Student: The target is a terminase from Eubacteriales, possibly just one domain of it: MSGNLVKKGQVGALQTLENFIFQTGLENVKTSINTKTGTASITGSKDGYQYTTTVKREKHGVVQTQASFETNLGKEALISQVKQLLKEGYRQREVADMLGISQSLVSKYSRY

The starting minibinder is: DDEDEEEEIIYTVKSSSSSASKEAFFAIFRRLFEYLGISEELLEEVEEEMEEFFKNPPINKVRRFRFN

The two are predicted to dock like this:
């Protein structure tokens, strides 16, 4: 734990998010931080869907992205989804997280 | 690309409701807020959208929200 002070509002937001996530019953929760882009994300699965939320600090504020994708797509549909998300500007690691697949599979499917 | 070479801290949390899961989640969000320097006002807006996201997720797509 770092020694930095957490402001009152930040503590409340953390507690609310923690409680909400555990109330939803998400499984296989992963979190990540990319210090070069100022991005943090959470992924988890429930009822056949992979859920992802990302918070990114930008010059003039914060951008949040929210994604929900089926986890049992057929191969053709998955390839199409990989290509579409990459075309929209998401990084391969981000696409892997959103779809619940490995980054190596994203790379493979990007070349189809 | 620089992002492909970035060190990433990934915490894999097993099944919901474990105490280890809560500690990992809390540690990462605490580090996120410290790193990002997000104001209390923006935090409240992000929290609101996160609650809505898990109640009414955007099926098979991505939605983006910008907070100033």
């Amino acid at each position: 734990m770092s020694g930095n002070l957490v402001k009152k509002g930040q503590v409340g937001a953390l507690q609310t998010l923690e409680n909400f996530i555990f109330q939803t019953g998400l499984e296989n929760v992963k979190t990540s931080i990319n210090t070069k882009t100022g991005t943090a994300s959470i992924t988890g699965s429930k009822d056949g869907y992979q859920y992802t939320t990302t918070v990114k600090r930008e010059k003039h504020g914060v951008v949040q992205t929210q994604a929900s994708f089926e986890t049992n797509l057929g191969k053709e549909a998955l390839i199409s989804q990989v290509k579409q998300l990459l075309k929209e500007g998401y990084r391969q690691r981000e696409v892997a997280d959103m779809l619940g697949i490995s980054q190596s599979l994203v790379s493979k499917y990007s070349r189809y | 690309d620089d992002e492909d070479e970035e060190e990433e801290i990934i915490y894999t949390v097993k099944s919901s409701s474990s105490s280890a899961s809560k500690e990992a989640f809390f540690a990462i969000f605490r580090r996120l807020f410290e790193y990002l320097g997000i104001s209390e006002e923006l935090l409240e807006e992000v929290e609101e959208e996160m609650e809505e996201f898990f109640k009414n997720p955007p099926i098979n797509k991505v939605r983006r929200f910008r907070f100033n």

Tutor: Every structure and binding outcome here is a computed prediction, and none has been measured.

Student: Following S17N, I28G, E47H and F53K, how does binding compare with the starting design, our incumbent?

Tutor: It is predicted to be worse, with no reliable pose. The binder's Phe53 originally lies against target Tyr51, Thr53 and Ala67, and its Glu47 hydrogen-bonds to target Thr16. Losing these, or loosening a helix with glycine, could hurt, but the changes can't be separated.

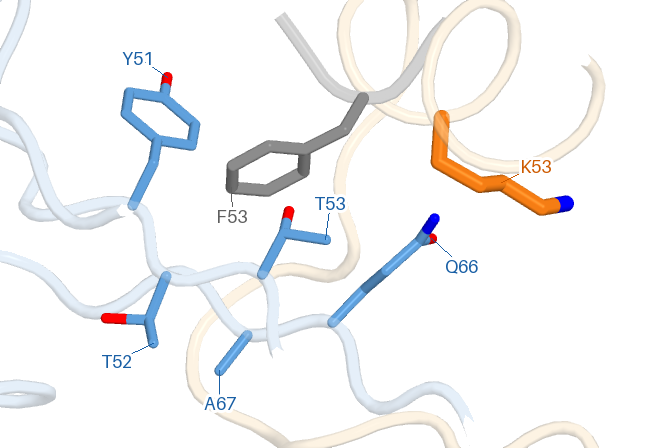
F53K beside target Tyr51, Thr53 and Gln66, with the old side chain gray, the new one orange and target residues blue. These views use one predicted model apiece and draw its polar contacts as dashes; some don't hold up in repeat predictions, and the text doesn't count them.

Student: Does binding get worse or better with D4F, F25Y, M50I and F65K?

Tutor: Most likely neither, so the incumbent stays. Binder position 25 leaves target Leu17 and Ile21, and its new hydroxyl bonds to target Thr53. Binder Lys65 keeps its backbone pairing with target Gln64 but loses the packing on Gln66. Gains and losses may cancel.

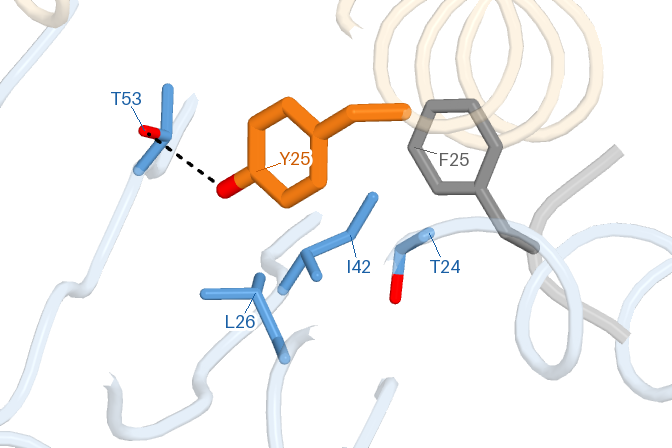
F25Y with target Thr24, Leu26, Ile42 and Thr53.

Student: Does the mutant with F25Y, F29M, E49N and P58K lose or gain affinity?

Tutor: It gains predicted affinity and becomes the incumbent. Binder Asn49 adds a hydrogen bond to target Gln64, and binder Lys58 rests on target Tyr49, where proline met Gln66. Yet binder positions 25 and 29 lose most of their hydrophobic contact, and no single change can take the credit.

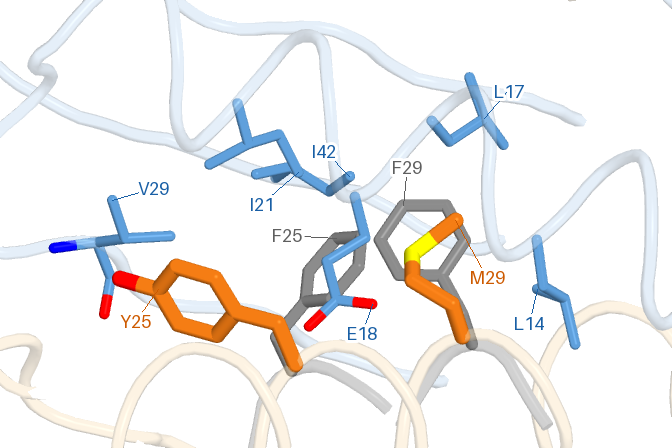
F25Y and F29M with target Leu14, Leu17, Ile21 and Ile42.

Student: Following A27G, I28V, K58V and N68V, how does it compare?

Tutor: It is predicted to bind far worse. Binder Val28 reaches target Leu17, Phe20, Ile21 and Ile42, but Val58 gives up target Tyr49, and neighboring hydrogen bonds to target Ser68 disappear. Glycine may also weaken the binder's first helix.

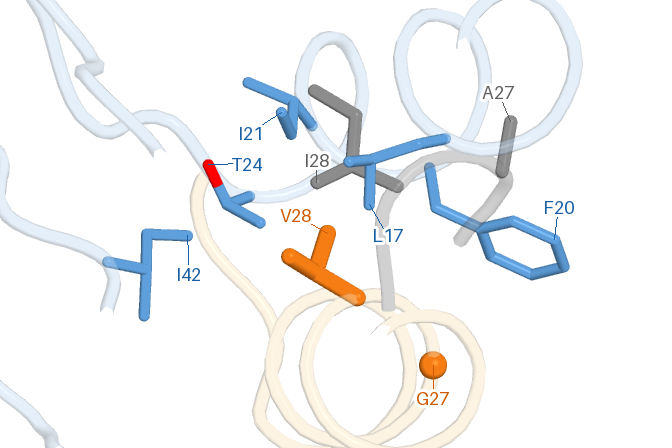
I28V and A27G with target Leu17, Phe20, Ile21 and Ile42.

Student: Is binding worse or better with V62I?

Tutor: Most likely neither, and valine stays. On the binder's second strand, both side chains contact target Ala67, Phe69, Tyr90 and Met98. Isoleucine also reaches target Leu85, apparently to little benefit.

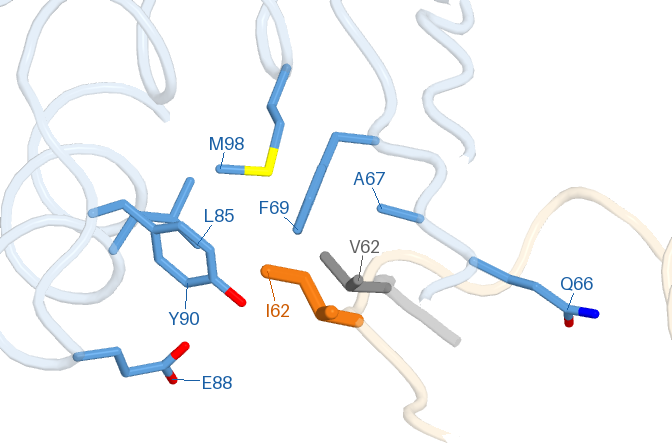
V62I with target Ala67, Phe69, Leu85, Tyr90 and Met98.

Student: Does A20I lose or gain affinity?

Tutor: It gains in the prediction and is carried forward. Alanine in this binder loop has no lasting contact, whereas isoleucine settles against target Leu26, Lys46 and Tyr51, plausibly burying nonpolar surface. The pose also shifts, bringing binder Glu7 to target Gln10, Val11 and Ile33.

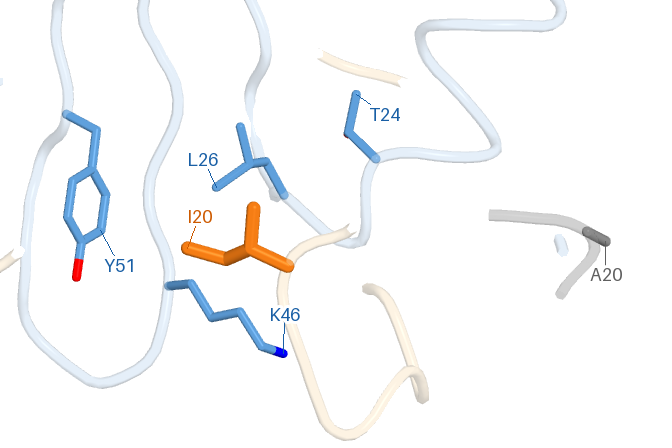
A20I with target Leu26, Lys46 and Tyr51.

Student: How does the binder compare following Y25F?

Tutor: It is expected to bind worse than the incumbent. In the current pose, binder Tyr25 lies against target Leu26 and Ile42 and hydrogen-bonds to Thr53. Phenylalanine keeps Ile42 and meets target Gly44 and Tyr51, but cannot make that bond, suggesting the hydroxyl helps here.

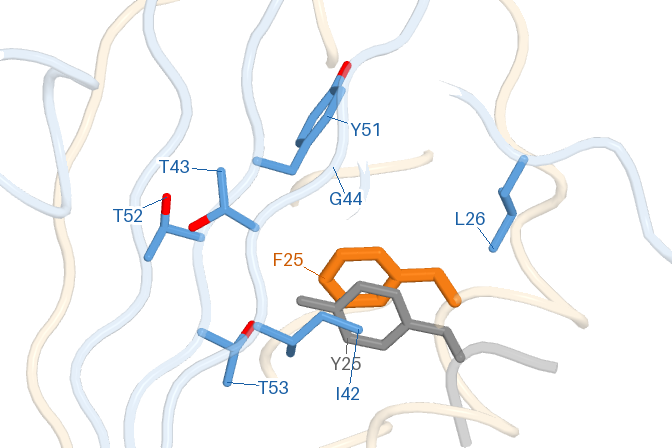
Y25F with target Leu26, Ile42, Tyr51 and Thr53.

Student: Does E5R make binding worse or better?

Tutor: Most likely neither, so it isn't kept. Glu5, in the binder's opening loop, rests on target Lys36, while arginine only grazes the area around Asn34. The charge here seems to matter little.

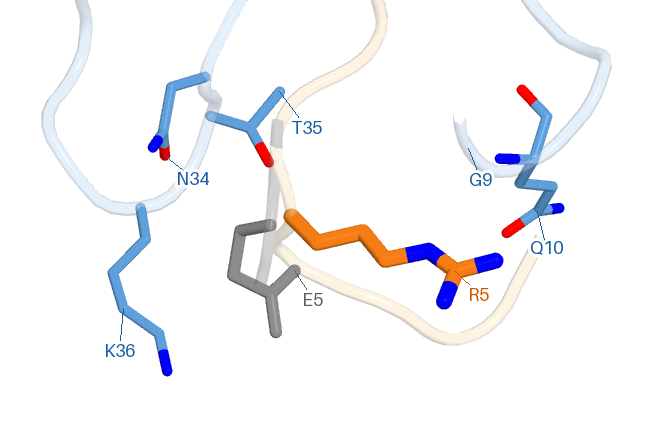
E5R with target Gln10, Asn34 and Lys36.

Student: Do I9V, A24S, L32R and K61E together lose or gain affinity?

Tutor: They lose predicted affinity, and the pose moves. Binder Val9 drops target Leu5 and Leu14, and Ser24 drops target Gln23 and Thr24. Binder Arg32 trades packing on target Ile33 and Ala40 for a hydrogen bond to Thr31. Reduced nonpolar contact is a plausible shared cause.

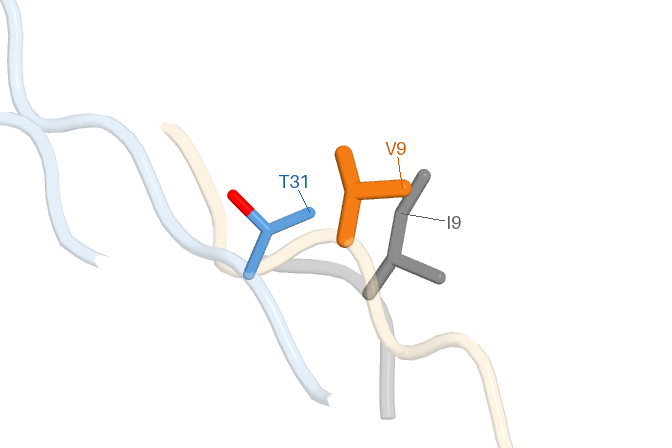
I9V with target Thr31.

Student: Following I28K, how does it compare?

Tutor: Its modelled binding is worse. Ile28, on the binder's first helix, now sits among target Leu17, Phe20, Ile21 and Ile42. Lysine meets target Thr31 instead, in a shifted pose, probably because that greasy patch accommodates charge poorly.

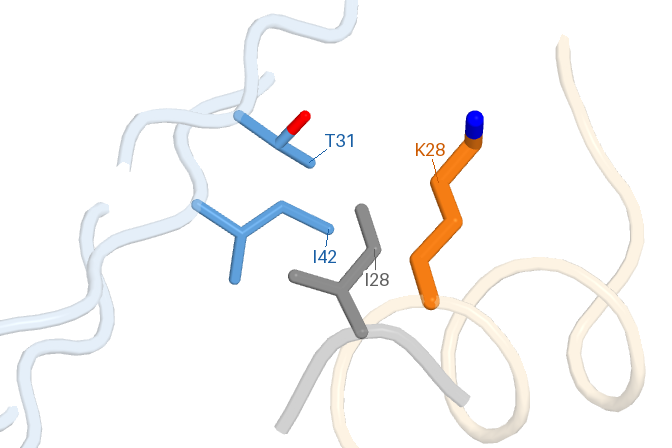
I28K with target Thr31 and Ile42.

Student: Is binding worse or better with R31Y?

Tutor: Most likely neither, and arginine stays. The binder's Arg31 lies against target Leu17 and Phe20, while tyrosine keeps only Leu17. A ring appears to offer no advantage over arginine's long stalk.

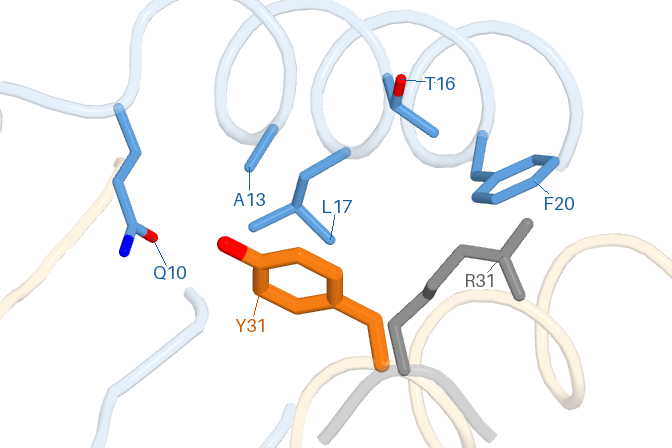
R31Y with target Leu17 and Phe20.

Student: Does the E5Q, A27V, N49L and R63Q mutant lose or gain affinity?

Tutor: It loses, by prediction. Binder Leu49 lacks the hydrogen bonds asparagine makes to target Gln64 and Gln66, and Gln5 leaves target Lys36. Binder positions 27 and 63 keep their contacts, so position 49 is a suspect, though unproven.

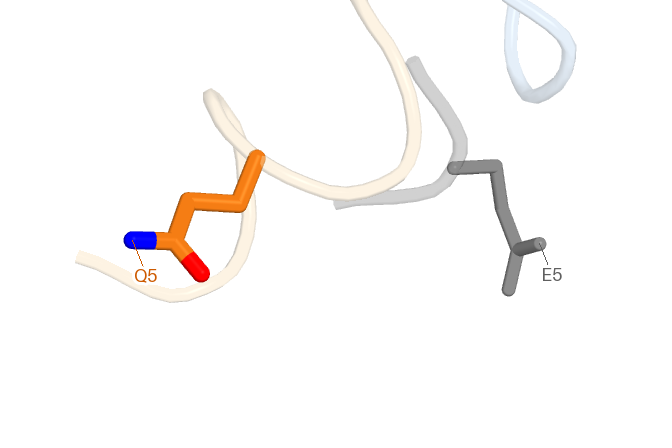
E5Q, with no target residue near enough to be drawn.

Student: How does it compare following E6A, R31L, N49I and P57L?

Tutor: It is predicted to bind far worse. Binder Ala6 loses glutamate's salt bridges to target Lys8 and Arg93, Ile49 loses the bonds to target Gln64 and Gln66, and Leu57 loses a backbone bond to target Ser68. These polar losses may add up.

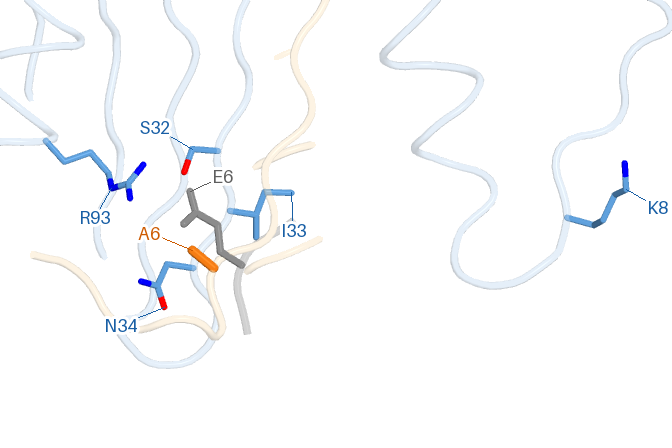
E6A with target Lys8, Asn34 and Arg93.

Student: Does E5D make binding worse or better?

Tutor: Most likely neither, so glutamate remains. The shorter aspartate only brushes target Lys36. As with arginine, this suggests binder position 5 contributes little.

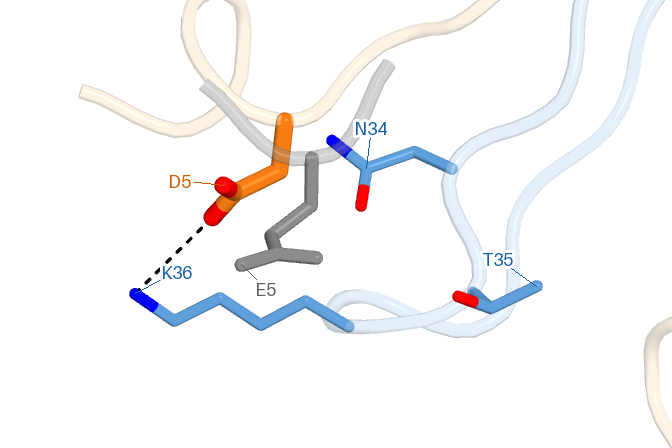
E5D with target Asn34, Thr35 and Lys36.

Student: Does V13S lose or gain affinity?

Tutor: It gains predicted affinity and becomes the incumbent. Valine in this binder loop rests on target Met1, Ser2 and Gly3, while serine only skims that end and the loop around target Glu27. The contacts don't explain the gain, though a small polar residue may suit the binder's loop better.

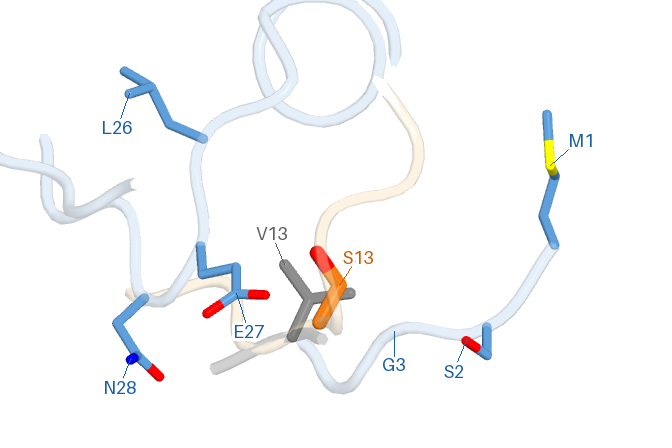
V13S with target Met1, Ser2, Gly3 and Glu27.

Student: Following I9V alone, how does it compare?

Tutor: It is expected to bind comparably, and isoleucine stays. On the binder's first strand, valine loses target Leu5 and Ile21 but keeps Leu14 and the backbone pairing with Thr31. The earlier loss involving I9V therefore probably owes more to the accompanying changes.

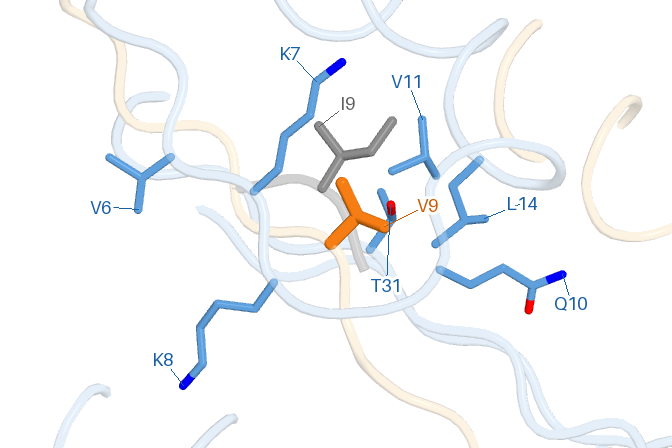
I9V with target Leu14 and Thr31.

Student: Is binding worse or better with I28P?

Tutor: Far worse, most likely. Proline abandons the target's Leu17, Phe20, Ile21 and Ile42, merely grazing Ile33. The pose shifts, and binder Ile10 loses its pairing with target Val6. Proline probably disrupts the helix as well as the packing.

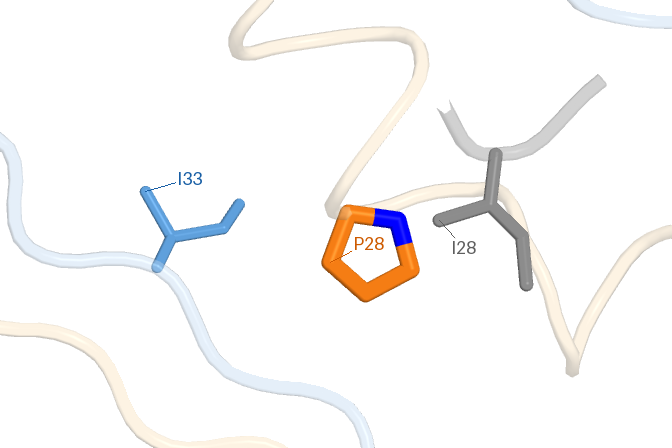
I28P with target Ile33.

Student: Does D4F alone lose or gain affinity?

Tutor: Neither is predicted, so it isn't kept. Binder Asp4 has no persistent partner, and phenylalanine rests on target Gln10. A polar neighbor presumably offers the ring little.

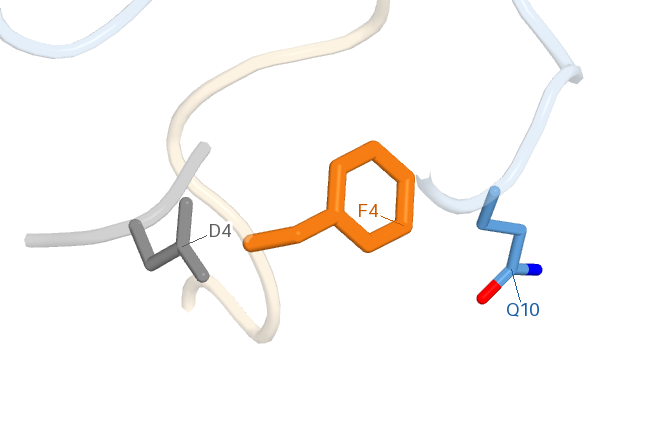
D4F with target Gln10.

Student: Which design comes out best overall?

Tutor: The one carrying V13S, A20I, F25Y, F29M, E49N and P58K, which has a confidently modelled interface and is predicted to bind far better than the start: DDEDEEEEIIYTSKSSSSSISKEAYFAIMRRLFEYLGISEELLEEVEENMEEFFKNPKINKVRRFRFN

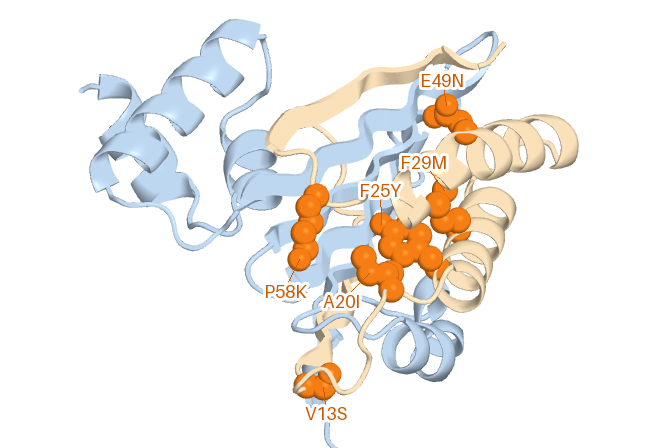
The final complex, with the target pale blue, the binder pale orange and side chains that differ from the start as orange spheres.

Student: What does this target want from a binder?

Tutor: The predictions favor two binder strands paired with the target's backbone, one around Val6 and Thr31, the other from Val62 to Ser68. Between them, they favor isoleucine at binder position 28 for the target's Leu17, Phe20, Ile21 and Ile42, isoleucine at 20 for target Leu26 and Tyr51, and tyrosine at 25 for target Thr53. Binder position 13 fares better with serine than valine, while 9 and 62 accept either valine or isoleucine.

Less certainly, because they change only in groups, the predictions favor the binder's Glu6 near target Arg93, Asn49 near target Gln64, Lys58 on target Tyr49, and nonpolar Leu32 and Phe53. They argue against lysine or proline at binder position 28 and against stripping away those polar partners, and show little reward for the changes tried at positions 4 and 5.